User: What surface does this minibinder cover on its target, a polyhydroxyalkanoic acid system protein from Bdellovibrionales?

Target: MPKLNFEMPAHLSADQAFTKIQTFLNSDNNFKKFDPKVSATFDQSNKSCQINGSQFKADLKIKPQDDKCSVAIEVDIPFALSLFKGKIKEEIEKAFKKVLT

Starting binder: NEEERKAAKMFKVGEKLFGTNPKEESDILVDLLFFKLLKEFLRDMEPSSGAGRRARRFMLKRATEFQEVLRKKLAEVRAAQ

A model of the two together, with the target as the first chain:
Amino acid sequence: MPKLNFEMPAHLSADQAFTKIQTFLNSDNNFKKFDPKVSATFDQSNKSCQINGSQFKADLKIKPQDDKCSVAIEVDIPFALSLFKGKIKEEIEKAFKKVLT
Amino acid sequence: NEEERKAAKMFKVGEKLFGTNPKEESDILVDLLFFKLLKEFLRDMEPSSGAGRRARRFMLKRATEFQEVLRKKLAEVRAAQ
Repeated sequence: MPKLNFEMPAHLSADQAFTKIQTFLNSDNNFKKFDPKVSATFDQSNKSCQINGSQFKADLKIKPQDDKCSVAIEVDIPFALSLFKGKIKEEIEKAFKKVLT
Repeated sequence: NEEERKAAKMFKVGEKLFGTNPKEESDILVDLLFFKLLKEFLRDMEPSSGAGRRARRFMLKRATEFQEVLRKKLAEVRAAQ
């Protein structure tokens, strides 16, 4: 399964970022518009999240960096969508940039 | 130009995906997303010629028609559940 990996810096503490990401993923968001069966499992102690959809999986880990953090994202995407890896990355970045501001 | 060649390649992949006649809800959703992303690429590209602009318009129209068929299939699959 093709993999998409990237990191996003955030001007938030790891705890603040985790809370905002959890609120976002539990809300009615654009990812649910593509796949209503999407679900997320959160690990507070590791500041991590596993996201499962019908045809994709994603792993998210928040890395503390002093009083800020970085969010590492890994996505397994369907082979049919491999030609759009760059566009998919842009859409995920756009969505999470709003969340982490 | 390179964008035009890439778009044509993506469109051919889309035609093959559509031709598989997906029956599972998850496969139909992937194909719908494929055509959504293809249309976004087509809208953002800058054709270098009139022929390029006509090809983009054709591919946009076909991708929309494919999505319409797939949305109807999706509704039928969901109604049967």

Expert: It covers a largely hydrophobic helical patch, including target Phe34, Leu81, Phe84 and Ile88, with charged Lys87 and Glu91 alongside and loops carrying Asp35, Ser54 and Gln55. All structures and binding effects here are computed, not measured.

User: What does the binder replacement E40Y do?

Expert: Predicted affinity falls. Glu40, in the binder's second helix, forms a salt bridge with target Lys87, although it also lies near the negative Glu91. Tyrosine gives up the charge and only grazes Lys87.

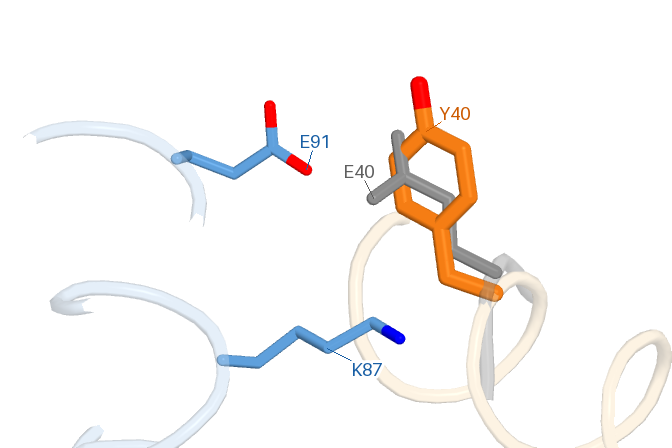
E40Y beside target Lys87 and Glu91, with the old side chain gray, the new one orange and target residues blue. In every panel, a dashed line is a polar contact in that particular model; the description keeps to bonds found in a majority of the models.

User: And L37R, a turn earlier?

Expert: It scores far below the parent sequence, the best design so far. Binder Leu37 rests against target Phe84 and Ile88, whereas the arginine variant cannot be placed reliably. A charge probably suits that oily surface poorly.

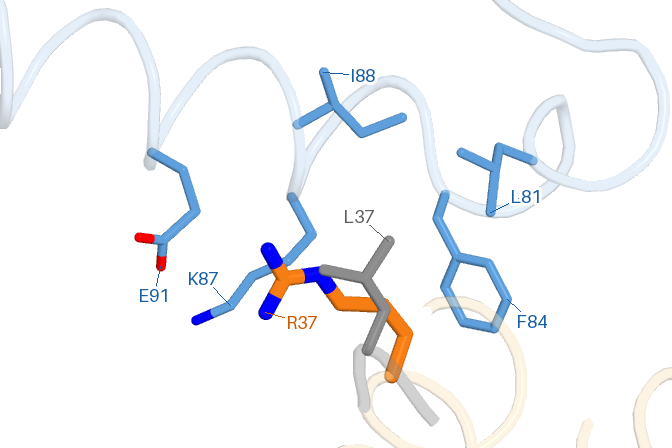
L37R with target Phe84, Ile88 and their neighbors.

User: What about K36T?

Expert: Predicted affinity is about unchanged, and lysine stays. Neither side chain touches the target consistently. Contacts appear elsewhere, including binder Leu32 against target Phe34, without a net benefit.

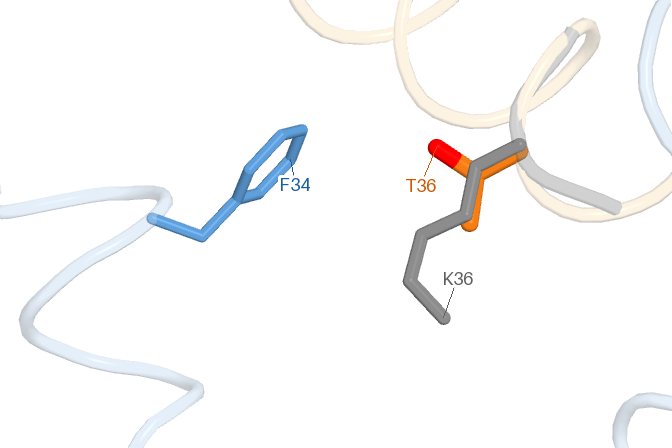
K36T with target Phe34.

User: How does E40F fare?

Expert: It is a far poorer predicted binder. Phenylalanine cannot form the salt bridge to target Lys87, and no dependable bound arrangement emerges. The contacts leave unexplained why the penalty exceeds tyrosine's.

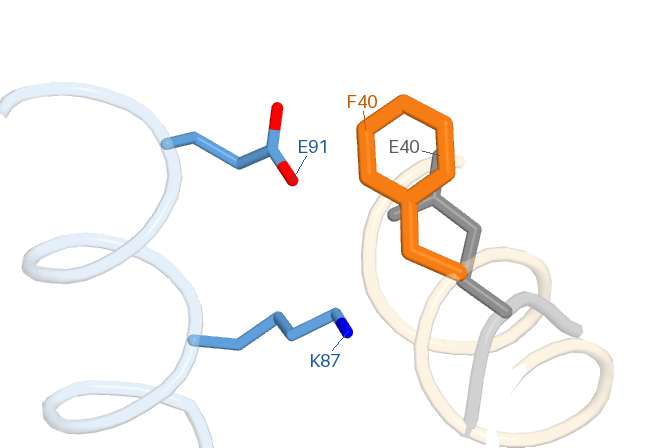
E40F with target Lys87 and Glu91.

User: What happens with D27E?

Expert: It scores about level with the parent sequence and is not kept. Asp27, early in the binder's second helix, hydrogen-bonds to target Gln55. The longer glutamate merely brushes that residue, so this bond seems dispensable here.

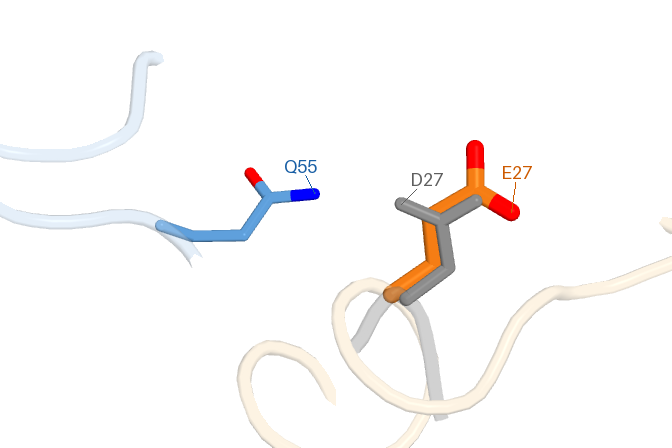
D27E with target Gln55.

User: And L37F?

Expert: Predicted affinity rises, and this variant becomes the parent sequence. Like leucine, binder Phe37 lies against target Phe84 and Ile88, but its larger ring plausibly covers them more fully. Binder Leu32 and Arg78 also gain contacts, though the same ones appear with K36T to no advantage.

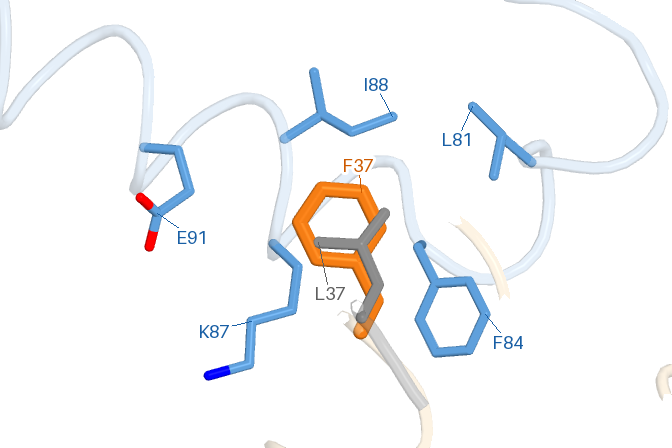
L37F with target Phe84, Ile88 and their neighbors.

User: What does S26D do on that background?

Expert: It is predicted to diminish binding. Binder Ser26 touches target Ser54 and Gln55, hydrogen-bonding to the latter. Aspartate touches both but bonds to Ser54 instead, so the changed partner or added charge may be the cost.

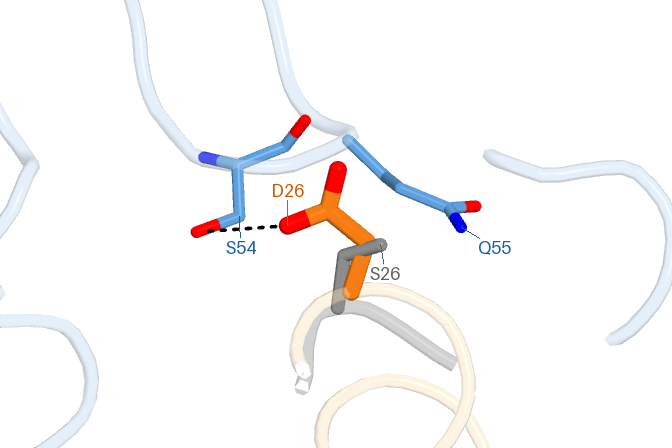
S26D with target Ser54 and Gln55.

User: How about V30M?

Expert: It is inferior by the score. Binder Val30 sits against target Gln55, Pro78 and Leu81, and methionine keeps only the last two. Binder Glu25 also loses its salt bridge to target Lys37. These losses may outweigh the extra packing gained by binder Phe34.

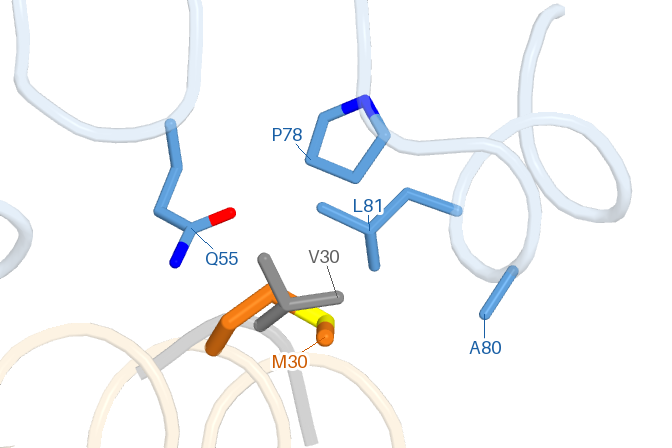
V30M with target Gln55, Pro78, Ala80 and Leu81.

User: And next door, L29E?

Expert: Predicted affinity falls. Binder Leu29 leans on target Phe34 and Asp35, while glutamate trades both for a hydrogen bond to Gln55. An acid is probably unwelcome beside an aromatic ring and another acid.

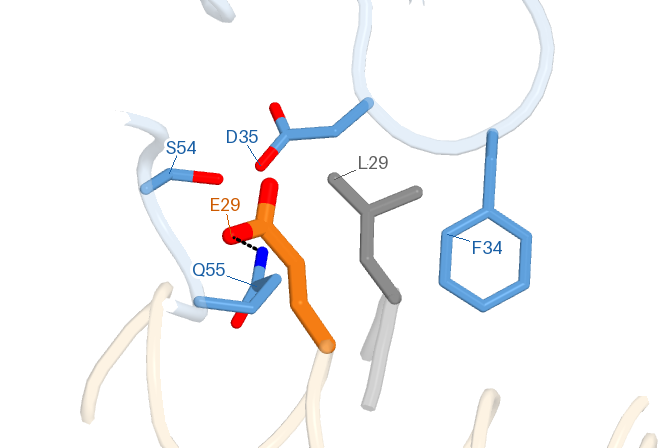
L29E with target Phe34, Asp35, Ser54 and Gln55.

User: What comes of F37V?

Expert: The variant scores far below the parent sequence. Without the ring against target Phe84 and Ile88, the binder has no reliable placement. Valine is hydrophobic but likely too short to reach where leucine and phenylalanine do.

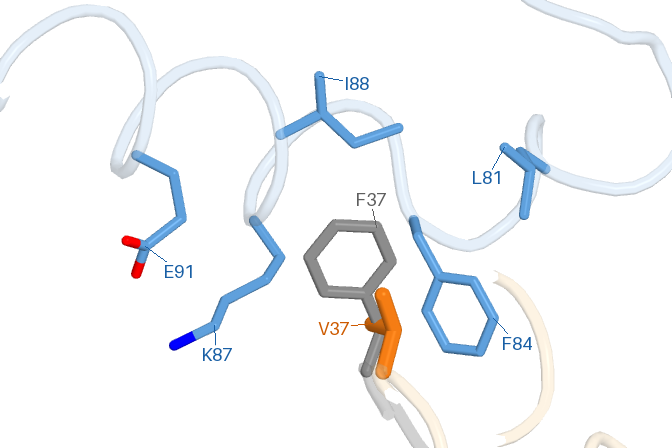
F37V with target Phe84, Ile88 and their neighbors.

User: What about E40P?

Expert: It is a poorer predicted binder. Proline loses the salt bridge to target Lys87 and makes no lasting contact. Binder Val13 and Val30 also part from target Leu83 and Leu81, respectively, perhaps because proline distorts the helix.

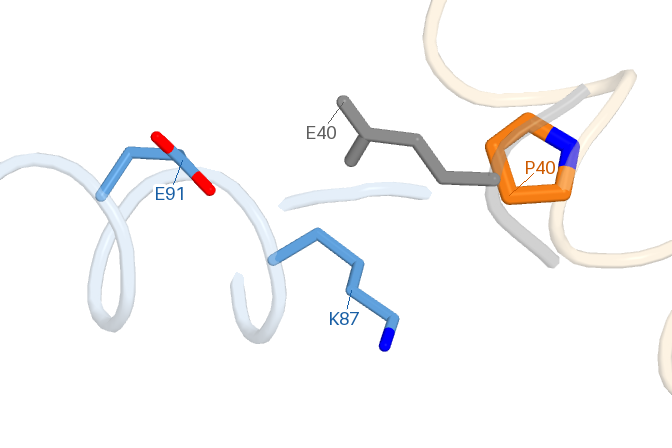
E40P with target Lys87 and Glu91.

User: And E40D?

Expert: Predicted affinity holds roughly steady, and glutamate stays. The shorter aspartate loses the salt bridge to target Lys87 while remaining near Glu91. That bridge alone therefore cannot explain the other results here, and a modestly sized acidic side chain may be enough.

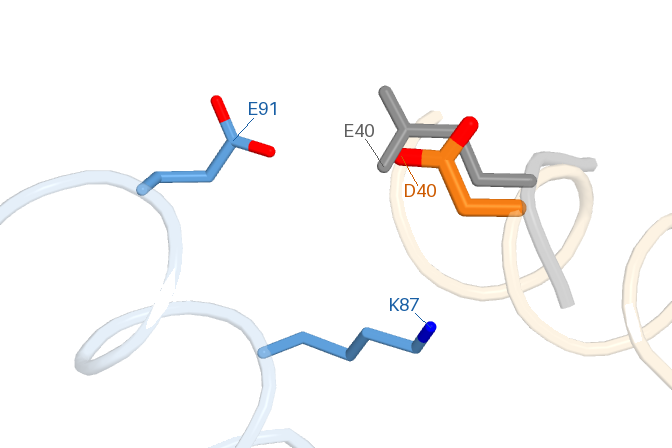
E40D with target Lys87 and Glu91.

User: How does V30Y do?

Expert: It is predicted to boost binding, and joins L37F in the parent sequence. Tyrosine retains valine's contacts with target Gln55, Pro78 and Leu81, and adds packing and a hydrogen bond to Asp35. Binder Glu25 loses its salt bridge, as with methionine, but a ring with a polar tip apparently more than compensates.

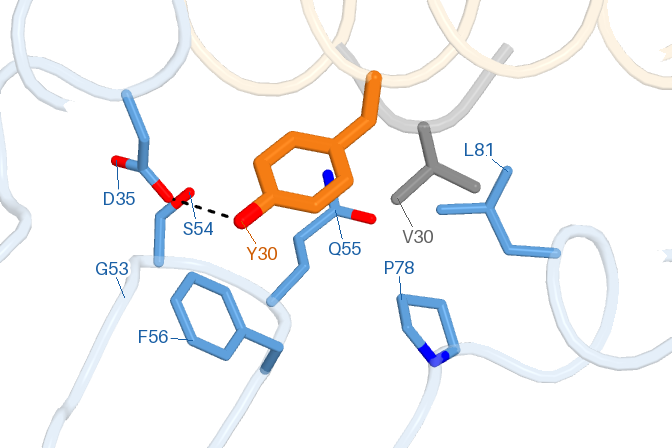
V30Y with target residues including Asp35, Gln55, Pro78 and Leu81.

User: What does D27N do?

Expert: It is superior by the score and is carried forward. Asparagine keeps the hydrogen bond to target Gln55 while shedding the charge. Binder Ser26 now also bonds to Gln55, and Tyr30 shifts from target Pro78 to Phe56. The neutral amide may let this loop fit more comfortably than either acid does.

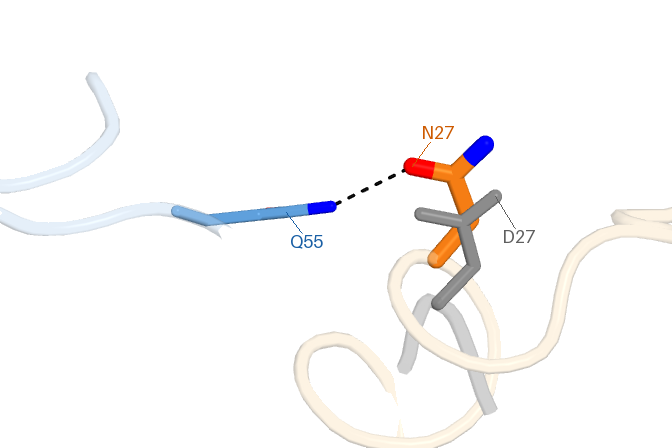
D27N with target Gln55.

User: And L33F?

Expert: Predicted affinity falls sharply. Leu33, midway along the binder's second helix, spans target Phe34 and Leu81, but phenylalanine touches only the former. Binder Tyr30 also slips from target Phe56 back to Pro78, suggesting that the ring fits this space badly.

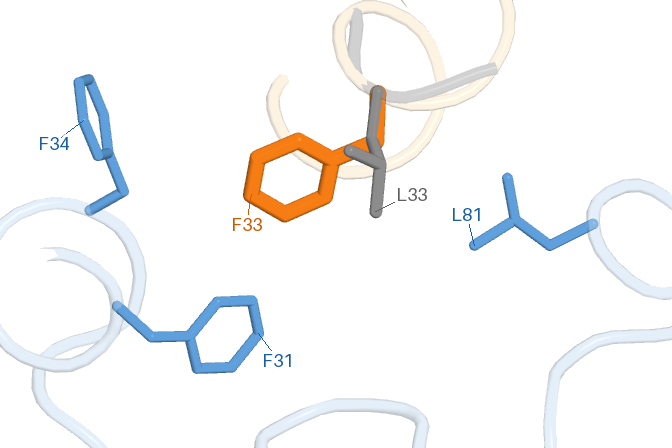
L33F with target Phe31, Phe34 and Leu81.

User: What about L33D?

Expert: It scores far below the parent sequence. No trustworthy complex emerges, presumably because a short, charged side chain cannot stand in for leucine between hydrophobic target Phe34 and Leu81.

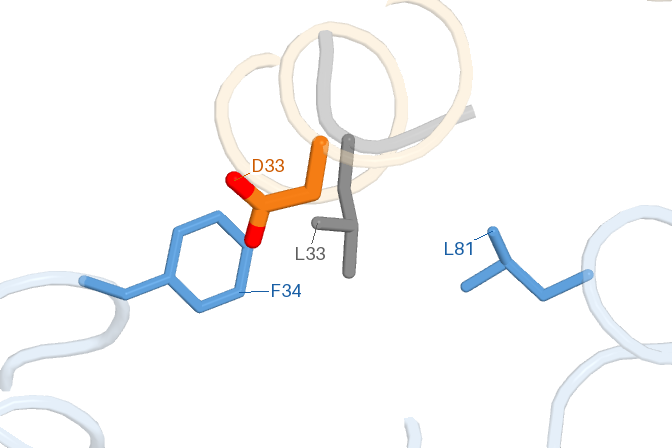
L33D laid onto the parent sequence's pose, with target Phe34 and Leu81.

User: Which design comes out best overall?

Expert: The variant with D27N+V30Y+L37F, a far better predicted binder than the start, with a confidently modelled interface.

Final binder: NEEERKAAKMFKVGEKLFGTNPKEESNILYDLLFFKFLKEFLRDMEPSSGAGRRARRFMLKRATEFQEVLRKKLAEVRAAQ

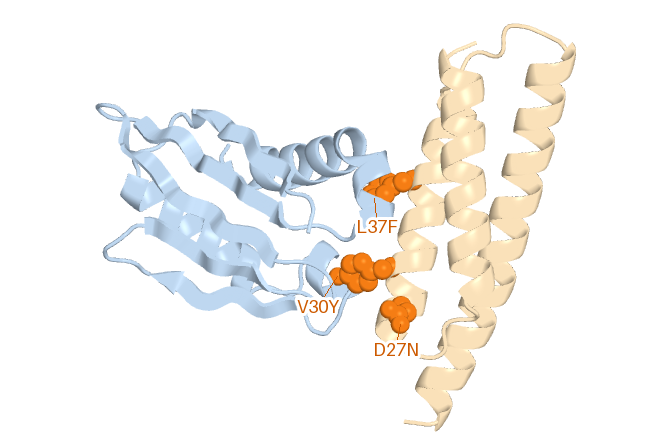
The final complex, with the target pale blue, the binder pale orange and side chains that differ from the start as orange spheres.

User: So what does this target want from a binder?

Expert: The predictions favor a hydrophobic helix face with carefully sized side chains. At binder position 37, phenylalanine does best against target Phe84 and Ile88, while position 33 favors leucine between target Phe34 and Leu81. Binder Leu29, Phe34 and Leu38 extend this face, along with Met10, Val13 and Leu17 from the first helix.

Toward the loops, they favor neutral hydrogen-bonding residues: binder Tyr30 for target Asp35, and binder Ser26 and Asn27 for target Gln55. Either acid suits position 40, although binder Asp44 supplies the salt bridge to target Lys87 in the final model.

The predictions argue against acids at 26, 29 and 33, methionine at 30, phenylalanine at 33, arginine or valine at 37, and aromatic rings or proline at 40.